# Antibody substitutions at the surface of a phage glutaredoxin

A loop glutamate is the most distinctive residue of this site on a glutaredoxin from unclassified Straboviridae. In the starting antibody Fv, the heavy and light chains both converge on it. Every structure here is computed, and every effect is a model's assessment of the interface, not a measurement.

Target: MFTVYGYEPSVYNCPPCNNSKRLLDAQQQEYDFVSVAKTKDATGAPVLDESVVGKLESLLGTRRMTMPQIFHNGKHVGGFDQLRDYVRTIK

Starting Fv: VH: QVQLVQSGAEVKKPGASVKLSCKASGYTFTYHYIHWVRQAPGQSLEWLGWINTYNGVTQYSQKFQDRVTITRDTSARTSYMELSSLRSGDTAVYFCARRIFGDFHSALAYWGKGTLVTVSS VL: DIQMTQSPDSLAVSLGERATINCKSSQSLSGSNGNKYDFAWYQQKPGQPPKVLIYWVSKRESGVPDRFSASGSGTDFTLTISSLQAADVAVYYCHQYYNGRRTFGQGTKVEIK

Computed backbone of the complex, before any changes:
């Protein structure tokens, strides 16, 4: 069971987030998606969801992170490049 | 907070089709798959399939793949399940369900109340 | 698809006594290094949807009493109710997940003797 933390596409264009969803779809893997930002501010910049970012920080031990951050059965896989390698191992 | 509200009971004749609805609330609809599971009277649970509510991609049980269609309407926050070529063995309660948020396991924790479909001649 | 076979099909147990339910999978659900086994137990009472009791083989869902415990590996899994109560009269299902697909056991009906 996969979980993808990333940006909601309507809030922020995140090509590796979108690529991760497409890869999981192509591999017929079920996933949940969790956006680190649900809204834009008045300037159009993404507004971070502090509850989601706080949860992700507790899982990773750092607030310094890029998107996406992907988990499989609670194991941290990493971003898109790591996911691409990882899906070869689980068939 | 999470709620899955299903459409009302249906009575159908053999050979007909049925389309059931499942309206979601209390969470971001496109972030979580909707699953459909049925239970005939006195029988086990049967998983029918899931839909990725973000993009409409589906996976179906091999048993039902020729007769089941799962769709969604993102603006209505609703999933639909259609079963065609009904027969008496399709008499069952049909549930929609969703997995728990924040946990990494696959168990289905949020369930609708179910919709009874009765197929009789 | 993976087949799940429960035993017994029904079980009558006196109040306060131990109830034991077994589930056998058609292929091994363990031995995958670094990955958790996605195996669950559900309780279903008449007229209600199923309720998750146990996930990841042995982890109790929040609010599930201590009298429910589970274990297993490979193809063999067990749910135990250490001291049966009237509220535990239900049908119990084992459940497995693999690559987006889910399979339930046929169910075990637990009754008071």
């Amino acid at each position: 069971m996969f979980t993808v933390y990333g940006y909601e596409p309507s809030v922020y264009n995140c090509p590796p987030c979108n690529n991760s969803k497409r890869l999981l779809d192509a591999q017929q893997q079920e996933y949940d998606f969790v956006s680190v930002a649900k809204t834009k501010d008045a300037t159009g910049a993404p507004v971070l969801d502090e509850s989601v970012v706080g949860k992700l920080e507790s899982l990773l031990g750092t607030r310094r992170m890029t998107m996406p951050q992907i988990f499989h059965n609670g194991k941290h896989v990493g971003g898109f490049d790591q996911l691409r390698d990882y899906v070869r191992t689980i068939k | 907070q999470v709620q899955l509200v299903q459409s009302g009971a249906e009575v159908k004749k053999p050979g007909a089709s049925v389309k059931l609805s499942c309206k979601a609330s209390g969470y971001t609809f496109t972030y979580h798959y909707i699953h459909w599971v049925r239970q005939a009277p006195g029988q086990s649970l049967e998983w029918l399939g899931w839909i990725n509510t973000y993009n409409g991609v589906t996976q179906y049980s091999q048993k039902f793949q020729d007769r089941v269609t799962i769709t969604r309407d993102t603006s209505a926050r609703t999933s639909y399940m259609e079963l065609s070529s009904l027969r008496s063995g399709d008499t069952a309660v049909y549930f929609c369900a969703r997995r728990i948020f924040g946990d990494f396991h696959s168990a289905l924790a949020y369930w609708g109340k179910g919709t009874l479909v009765t197929v009789s001649s | 698809d993976i087949q799940m076979t429960q035993s017994p099909d029904s079980l009558a147990v006196s109040l306060g006594e131990r109830a034991t339910i077994n589930c056998k999978s058609s292929q091994s659900l363990s031995g995958s290094n670094g990955n958790k086994y996605d195996f669950a137990w559900y309780q279903q009472k008449p007229g209600q949807p199923p309720k998750v009791l146990i996930y990841w083989v042995s982890k109790r869902e929040s609010g599930v009493p201590d009298r429910f415990s589970a274990s297993g590996s490979g193809t063999d899994f067990t749910l135990t109710i250490s001291s049966l109560q009237a509220a535990d009269v239900a049908v119990y299902y084992c459940h497995q997940y693999y690559n987006g697909r889910r399979t339930f056991g046929q169910g075990t009906k637990v009754e008071i003797k």

Numbering runs sequentially along each chain, not by an antibody scheme. That glutamate is target E30, which hydrogen-bonds to heavy H35 and forms a salt bridge with light R102. Each design is made from, and compared with, the best so far: the incumbent.

## 1. Heavy R99N

For heavy R99N, the predicted verdict is a large loss. This CDR-H3 arginine packs against target M1 and D32 and forms a salt bridge with the latter. With asparagine, the model cannot place the antibody reliably, probably because a short, neutral amide supplies neither the reach nor the charge.

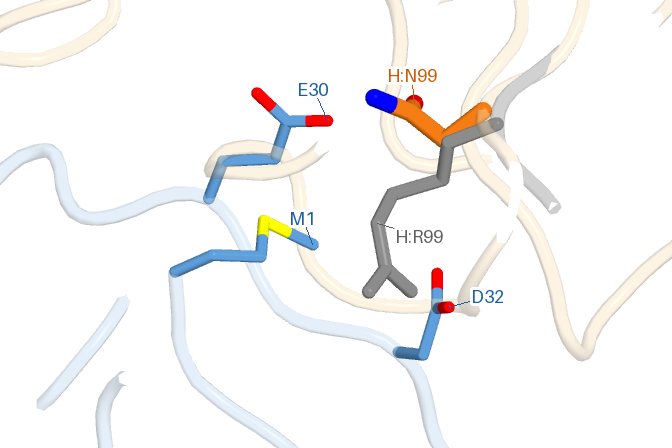
Heavy R99N laid onto the incumbent's pose near target M1, E30 and D32, with the old side chain gray, the new one orange and target residues blue. Each close-up shows one of several predicted models, with close polar atoms joined by dashes; the discussion ignores those that don't recur across predictions.

## 2. Light Y97F

Light Y97F reduces predicted engagement relative to the incumbent. The CDR-L3 tyrosine rests against target M1 and E30, whereas phenylalanine only grazes them, although heavy W50 picks up contact with E30. Only the hydroxyl is removed, suggesting that a polar tip helps seat the ring beside the carboxylate.

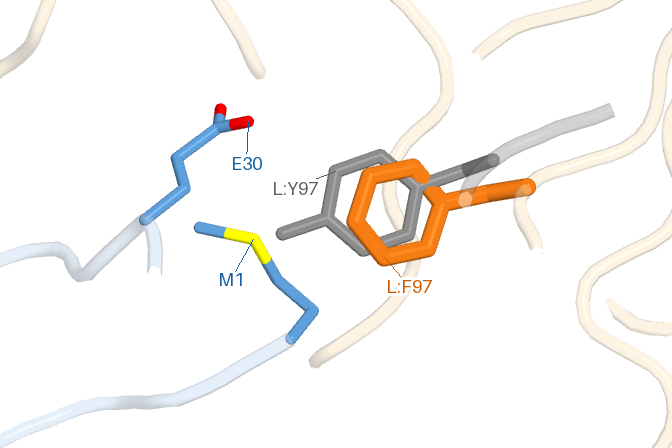
Light Y97F with target M1 and E30.

## 3. Light G34E

Light G34E is predicted to preserve affinity. The CDR-L1 glycine brushes target K75, and glutamate makes no lasting contact. A nearby lysine does not guarantee a salt bridge, and the incumbent stays.

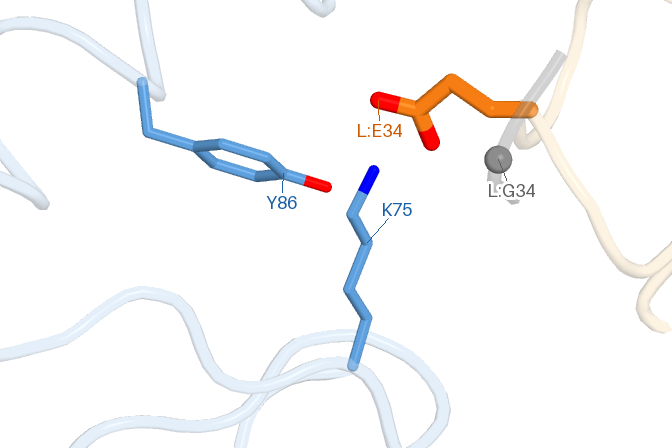
Light G34E with target K75 and Y86.

## 4. Heavy Y31F

Per the model, heavy Y31F probably lowers affinity. Both CDR-H1 rings pack against target F33 and S35 and share a backbone hydrogen bond with F33. Phenylalanine trades target V34 for E8, while heavy W50 gains contact with E30. An acidic neighbour may suit a ring without a hydroxyl poorly.

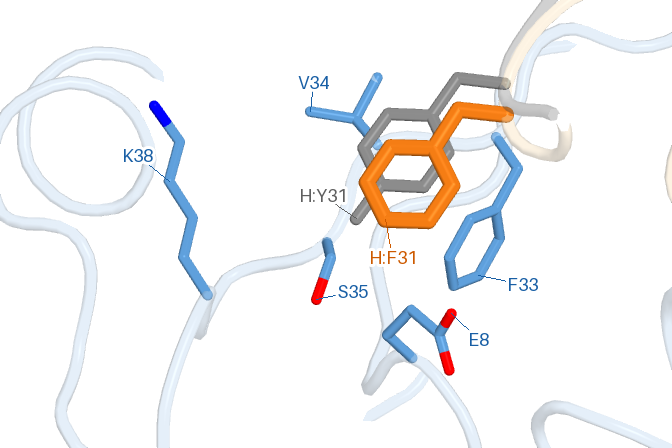
Heavy Y31F with target E8, F33, V34, S35 and K38.

## 5. Heavy Y33K

The heavy Y33K variant is expected to bind much less strongly. This CDR-H1 tyrosine lies against target E30 and Y31, and lysine leaves no dependable binding orientation. A positive charge looks attractive beside E30, but apparently cannot replace the flat ring.

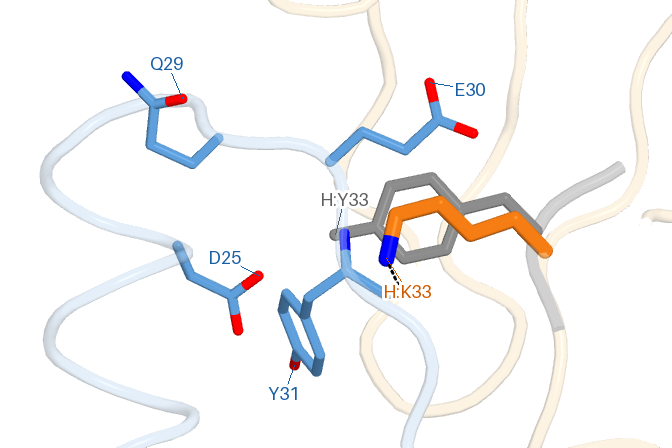
Heavy Y33K with target D25, Q29, E30 and Y31.

## 6. Light D38H

Light D38H comes out as a large predicted loss. The CDR-L1 aspartate only skims target M1 and N73, yet histidine leaves the docking uncertain. Such faint contacts do not explain the drop. The small acid may support the surrounding antibody loops.

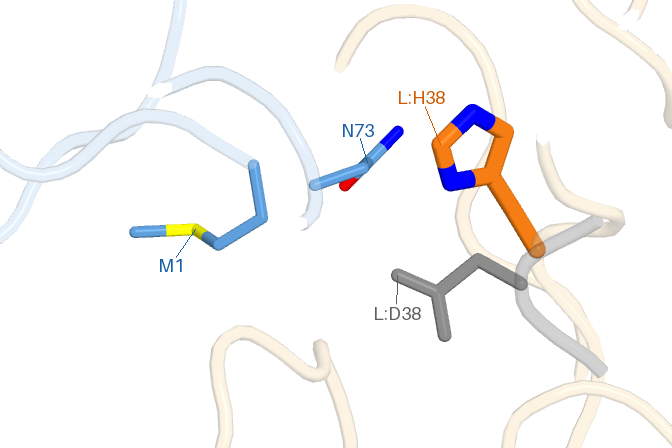
Light D38H with target M1 and N73.

## 7. Heavy I100F

With heavy I100F, modelled engagement improves over the incumbent. Either CDR-H3 side chain makes only glancing contact with target D32, so the benefit looks indirect. In CDR-H2, heavy W50 now packs against target Q28 and E30, and heavy V57 against target D25. Meanwhile heavy Y31 lets go of target F33, and heavy H32 loses its hydrogen bond to D32.

The larger ring may reshape the loop and lean the antibody toward CDR-H2. This design becomes the incumbent.

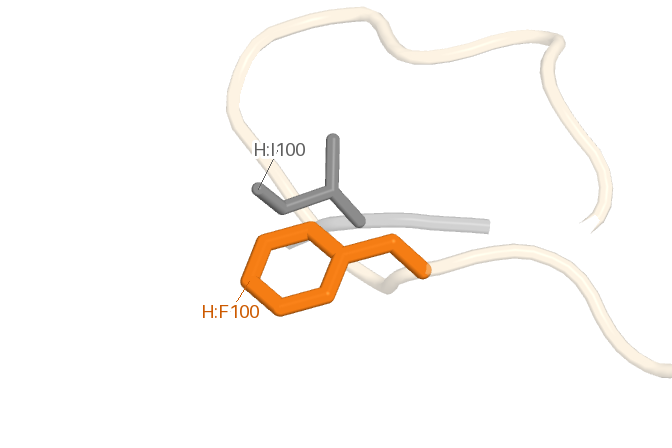
Heavy I100F, with no target residue close enough to draw.

## 8. Heavy Y33H + light G100L

The variant heavy Y33H + light G100L is predicted to be affinity-lowering. Histidine keeps the packing against target E30 and adds packing and a hydrogen bond to the backbone at target Y31. In CDR-L3, leucine rests against target Q28 and Q29, where glycine only brushed Q29 and E30.

However, the antibody shifts: heavy Y31 returns to target F33, while heavy W50 leaves Q28 and E30. Local gains may be outweighed by that move, and neither substitution can be blamed alone.

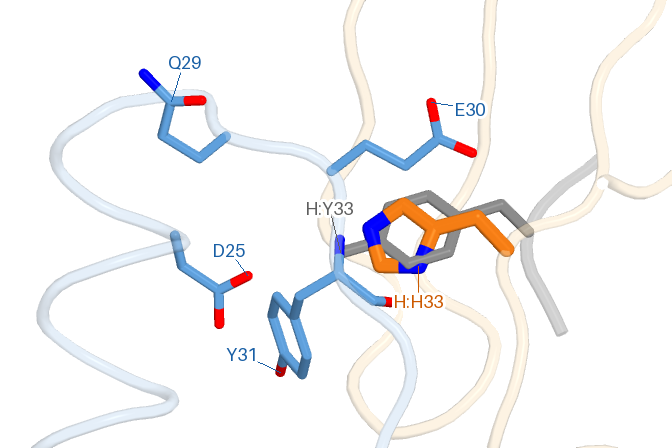
Heavy Y33H with target D25, Q29, E30 and Y31.

## 9. Heavy Y33E

According to the model, heavy Y33E probably cuts affinity sharply. The tyrosine's packing against target E30 gives way to an unresolved complex. Charge repulsion may contribute, but lysine also fares badly, so the missing ring is the likelier common cause.

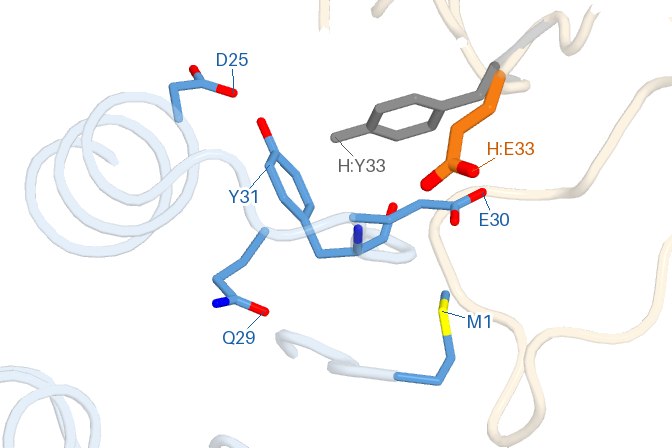
Heavy Y33E laid onto the incumbent's pose near target M1, D25, Q29, E30 and Y31.

## 10. Heavy W50N + N52I

The heavy W50N + N52I variant is expected to bind far more weakly. W50 covers target Q28 and E30, and N52 hydrogen-bonds to target D25. The replacements remove a broad ring and a polar partner together, and no convincing complex emerges. Either loss could be responsible.

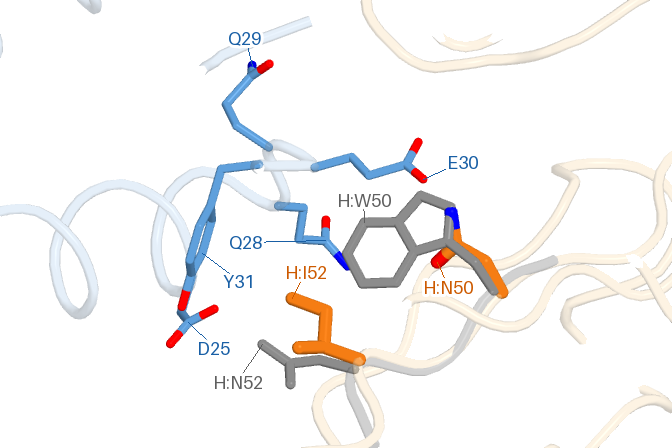
Heavy W50N + N52I laid onto the incumbent's pose near target D25, Q28, Q29, E30 and Y31.

## 11. Heavy S106P

For heavy S106P, the computed verdict is neutral. Serine and proline both just reach target M1 from CDR-H3. Light D38 gains a hydrogen bond to target N73, while light Y97 loses its M1 packing and E30 hydrogen bond. These changes may offset each other, and the incumbent stays.

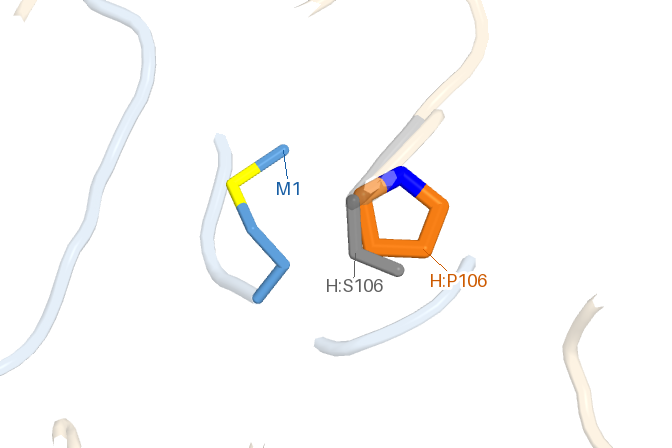
Heavy S106P with target M1.

## 12. Heavy D103P

Heavy D103P greatly reduces predicted engagement. Neither residue holds a target contact from this CDR-H3 position. Elsewhere, heavy W50 leaves target Q28 and E30, and heavy Y31 engages target E8 and F33, suggesting that the substitution alters how the antibody sits.

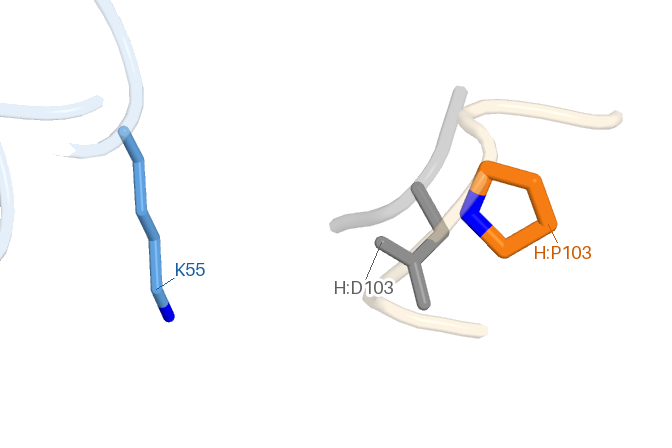
Heavy D103P with target K55.

## 13. Heavy D103I

Heavy D103I is modelled as strongly affinity-lowering. Isoleucine makes no stable target contact either. Heavy W50 and Y31 change partners as before, and heavy V57 leaves target D25. Proline's rigidity therefore cannot be the whole story. Aspartate may shape the loop or supply a useful charge, though the contacts do not settle this.

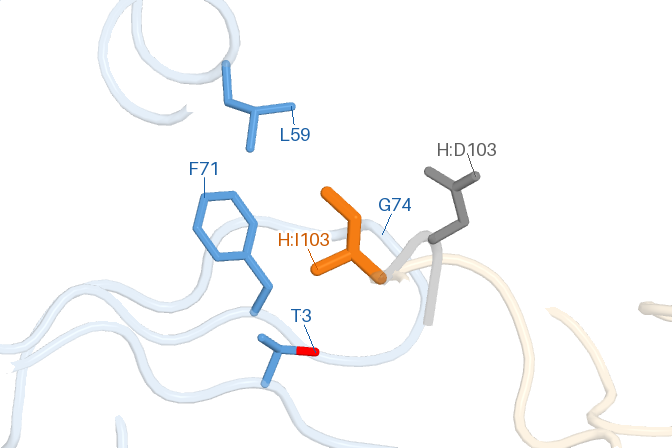
Heavy D103I, with the old binder laid onto the new pose, near target T3, L59, F71 and G74.

## 14. Heavy F101M + light N99L

Per the model, heavy F101M + light N99L probably lowers affinity a great deal. The CDR-H3 phenylalanine packs against target D32 and V34, but methionine finds no settled partner, and neighbouring heavy G102 loses its backbone hydrogen bond to D32. In CDR-L3, leucine exchanges asparagine's hydrogen bond to target Q29 for packing against target I90. That hydrophobic contact seems inadequate compensation, although the two effects cannot be separated.

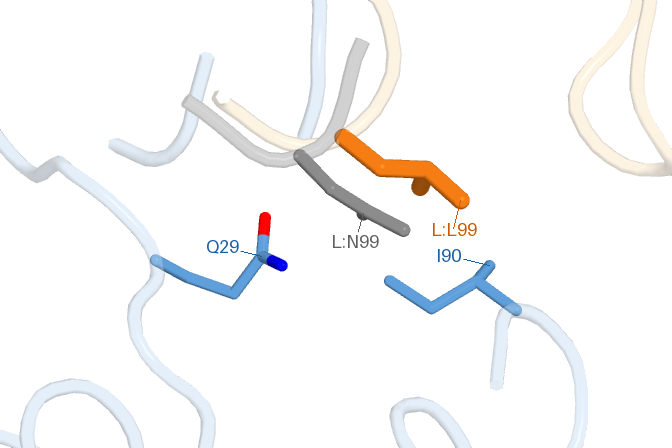
Light N99L with target Q29 and I90.

## 15. Heavy Y33I

The heavy Y33I variant is expected to bind much less tightly. With isoleucine replacing the ring against target E30, the model finds no reliable fit. Hydrophobicity alone seems insufficient. Of the replacements tried, only histidine, in a paired design, retains a defined complex, which points to a preference for a flat aromatic side chain.

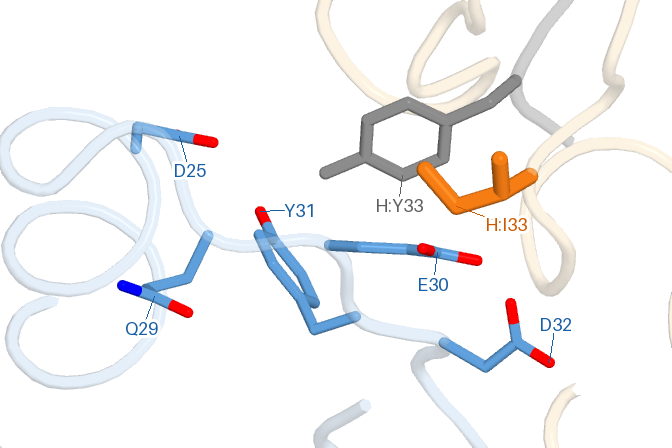
Heavy Y33I with target D25, Q29, E30, Y31 and D32.

## 16. Heavy H105P + light K36P

Heavy H105P + light K36P gives a large predicted loss. The CDR-H3 histidine grazes target M1 and the CDR-L1 lysine grazes target N73, yet the variant has no trustworthy placement. Proline restricts the backbone and removes its amide hydrogen, so either loop could be distorted.

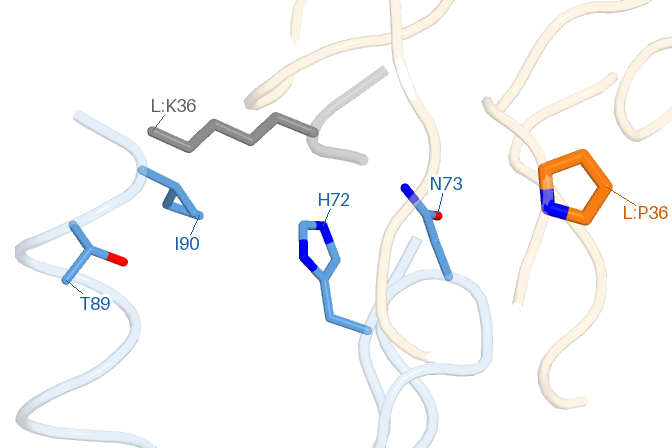
Light K36P laid onto the incumbent's pose near target H72, N73, T89 and I90.

## 17. Light G31Y + N35A

Light G31Y + N35A improves predicted engagement over the incumbent. In CDR-L1, tyrosine packs against target H72 and I90, where glycine had no persistent contact. Alanine keeps asparagine's faint contact with target H72 and N73 and also brushes K75 and Y86. Heavy T58 loses a backbone hydrogen bond to target Q28.

The ring plausibly covers unused surface while alanine lets the loop settle, but neither is tested alone. Both substitutions are carried forward.

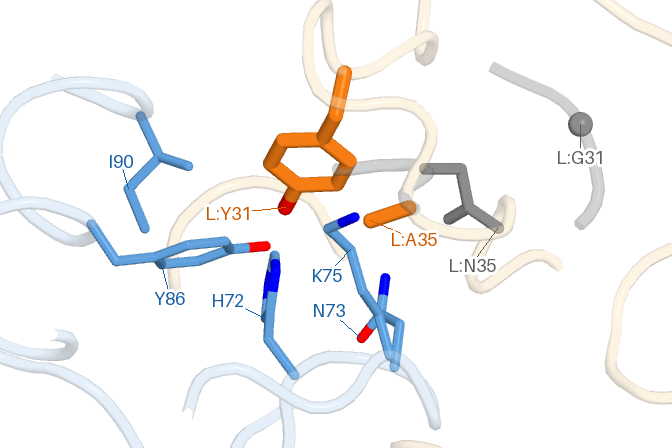
Light G31Y + N35A with target H72, N73, K75, Y86 and I90.

## The resulting Fv

The best design overall carries heavy I100F and light G31Y + N35A. It is predicted to bind far better than the start, with a confidently modelled interface.

Final Fv: VH: QVQLVQSGAEVKKPGASVKLSCKASGYTFTYHYIHWVRQAPGQSLEWLGWINTYNGVTQYSQKFQDRVTITRDTSARTSYMELSSLRSGDTAVYFCARRFFGDFHSALAYWGKGTLVTVSS VL: DIQMTQSPDSLAVSLGERATINCKSSQSLSYSNGAKYDFAWYQQKPGQPPKVLIYWVSKRESGVPDRFSASGSGTDFTLTISSLQAADVAVYYCHQYYNGRRTFGQGTKVEIK

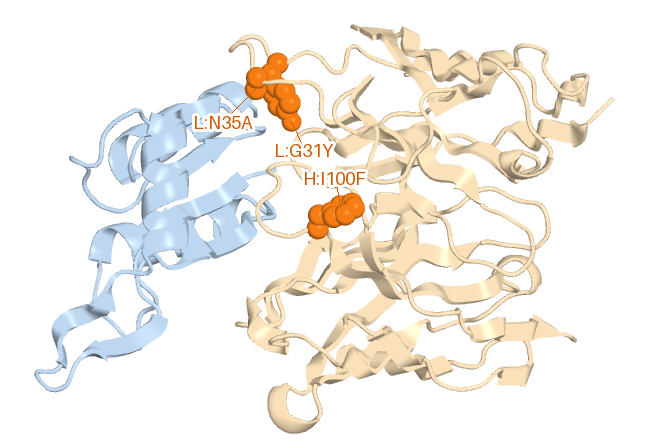
The whole final complex, with the target pale blue, the binder pale orange and the side chains that differ from the start as orange spheres.

## What this target wants

The predictions favor positive charge and aromatic rings around target E30 and D32. Heavy R99 forms salt bridges with both in the final model, heavy Y33 packs against E30, and light Y97 hydrogen-bonds to it through the tyrosine's polar tip. Heavy H35 and light R102 complete that network, though neither is varied.

Around this centre, the model favors keeping large rings at heavy W50 and F101 and amides at heavy N52 and light N99, on evidence from paired substitutions only. Heavy F104, also untested, occupies a largely hydrophobic patch of target T3, Y5, L59, F71 and G74. Light Y31, together with light A35, extends coverage to target H72 and I90.

Residues with little direct contact matter too: the predictions favor phenylalanine at heavy 100 and aspartate at heavy 103 and light 38. They argue against non-aromatic residues at heavy 33, a short neutral residue at heavy 99, stripping the hydroxyl from light Y97 or heavy Y31, and paired prolines at heavy 105 and light 36.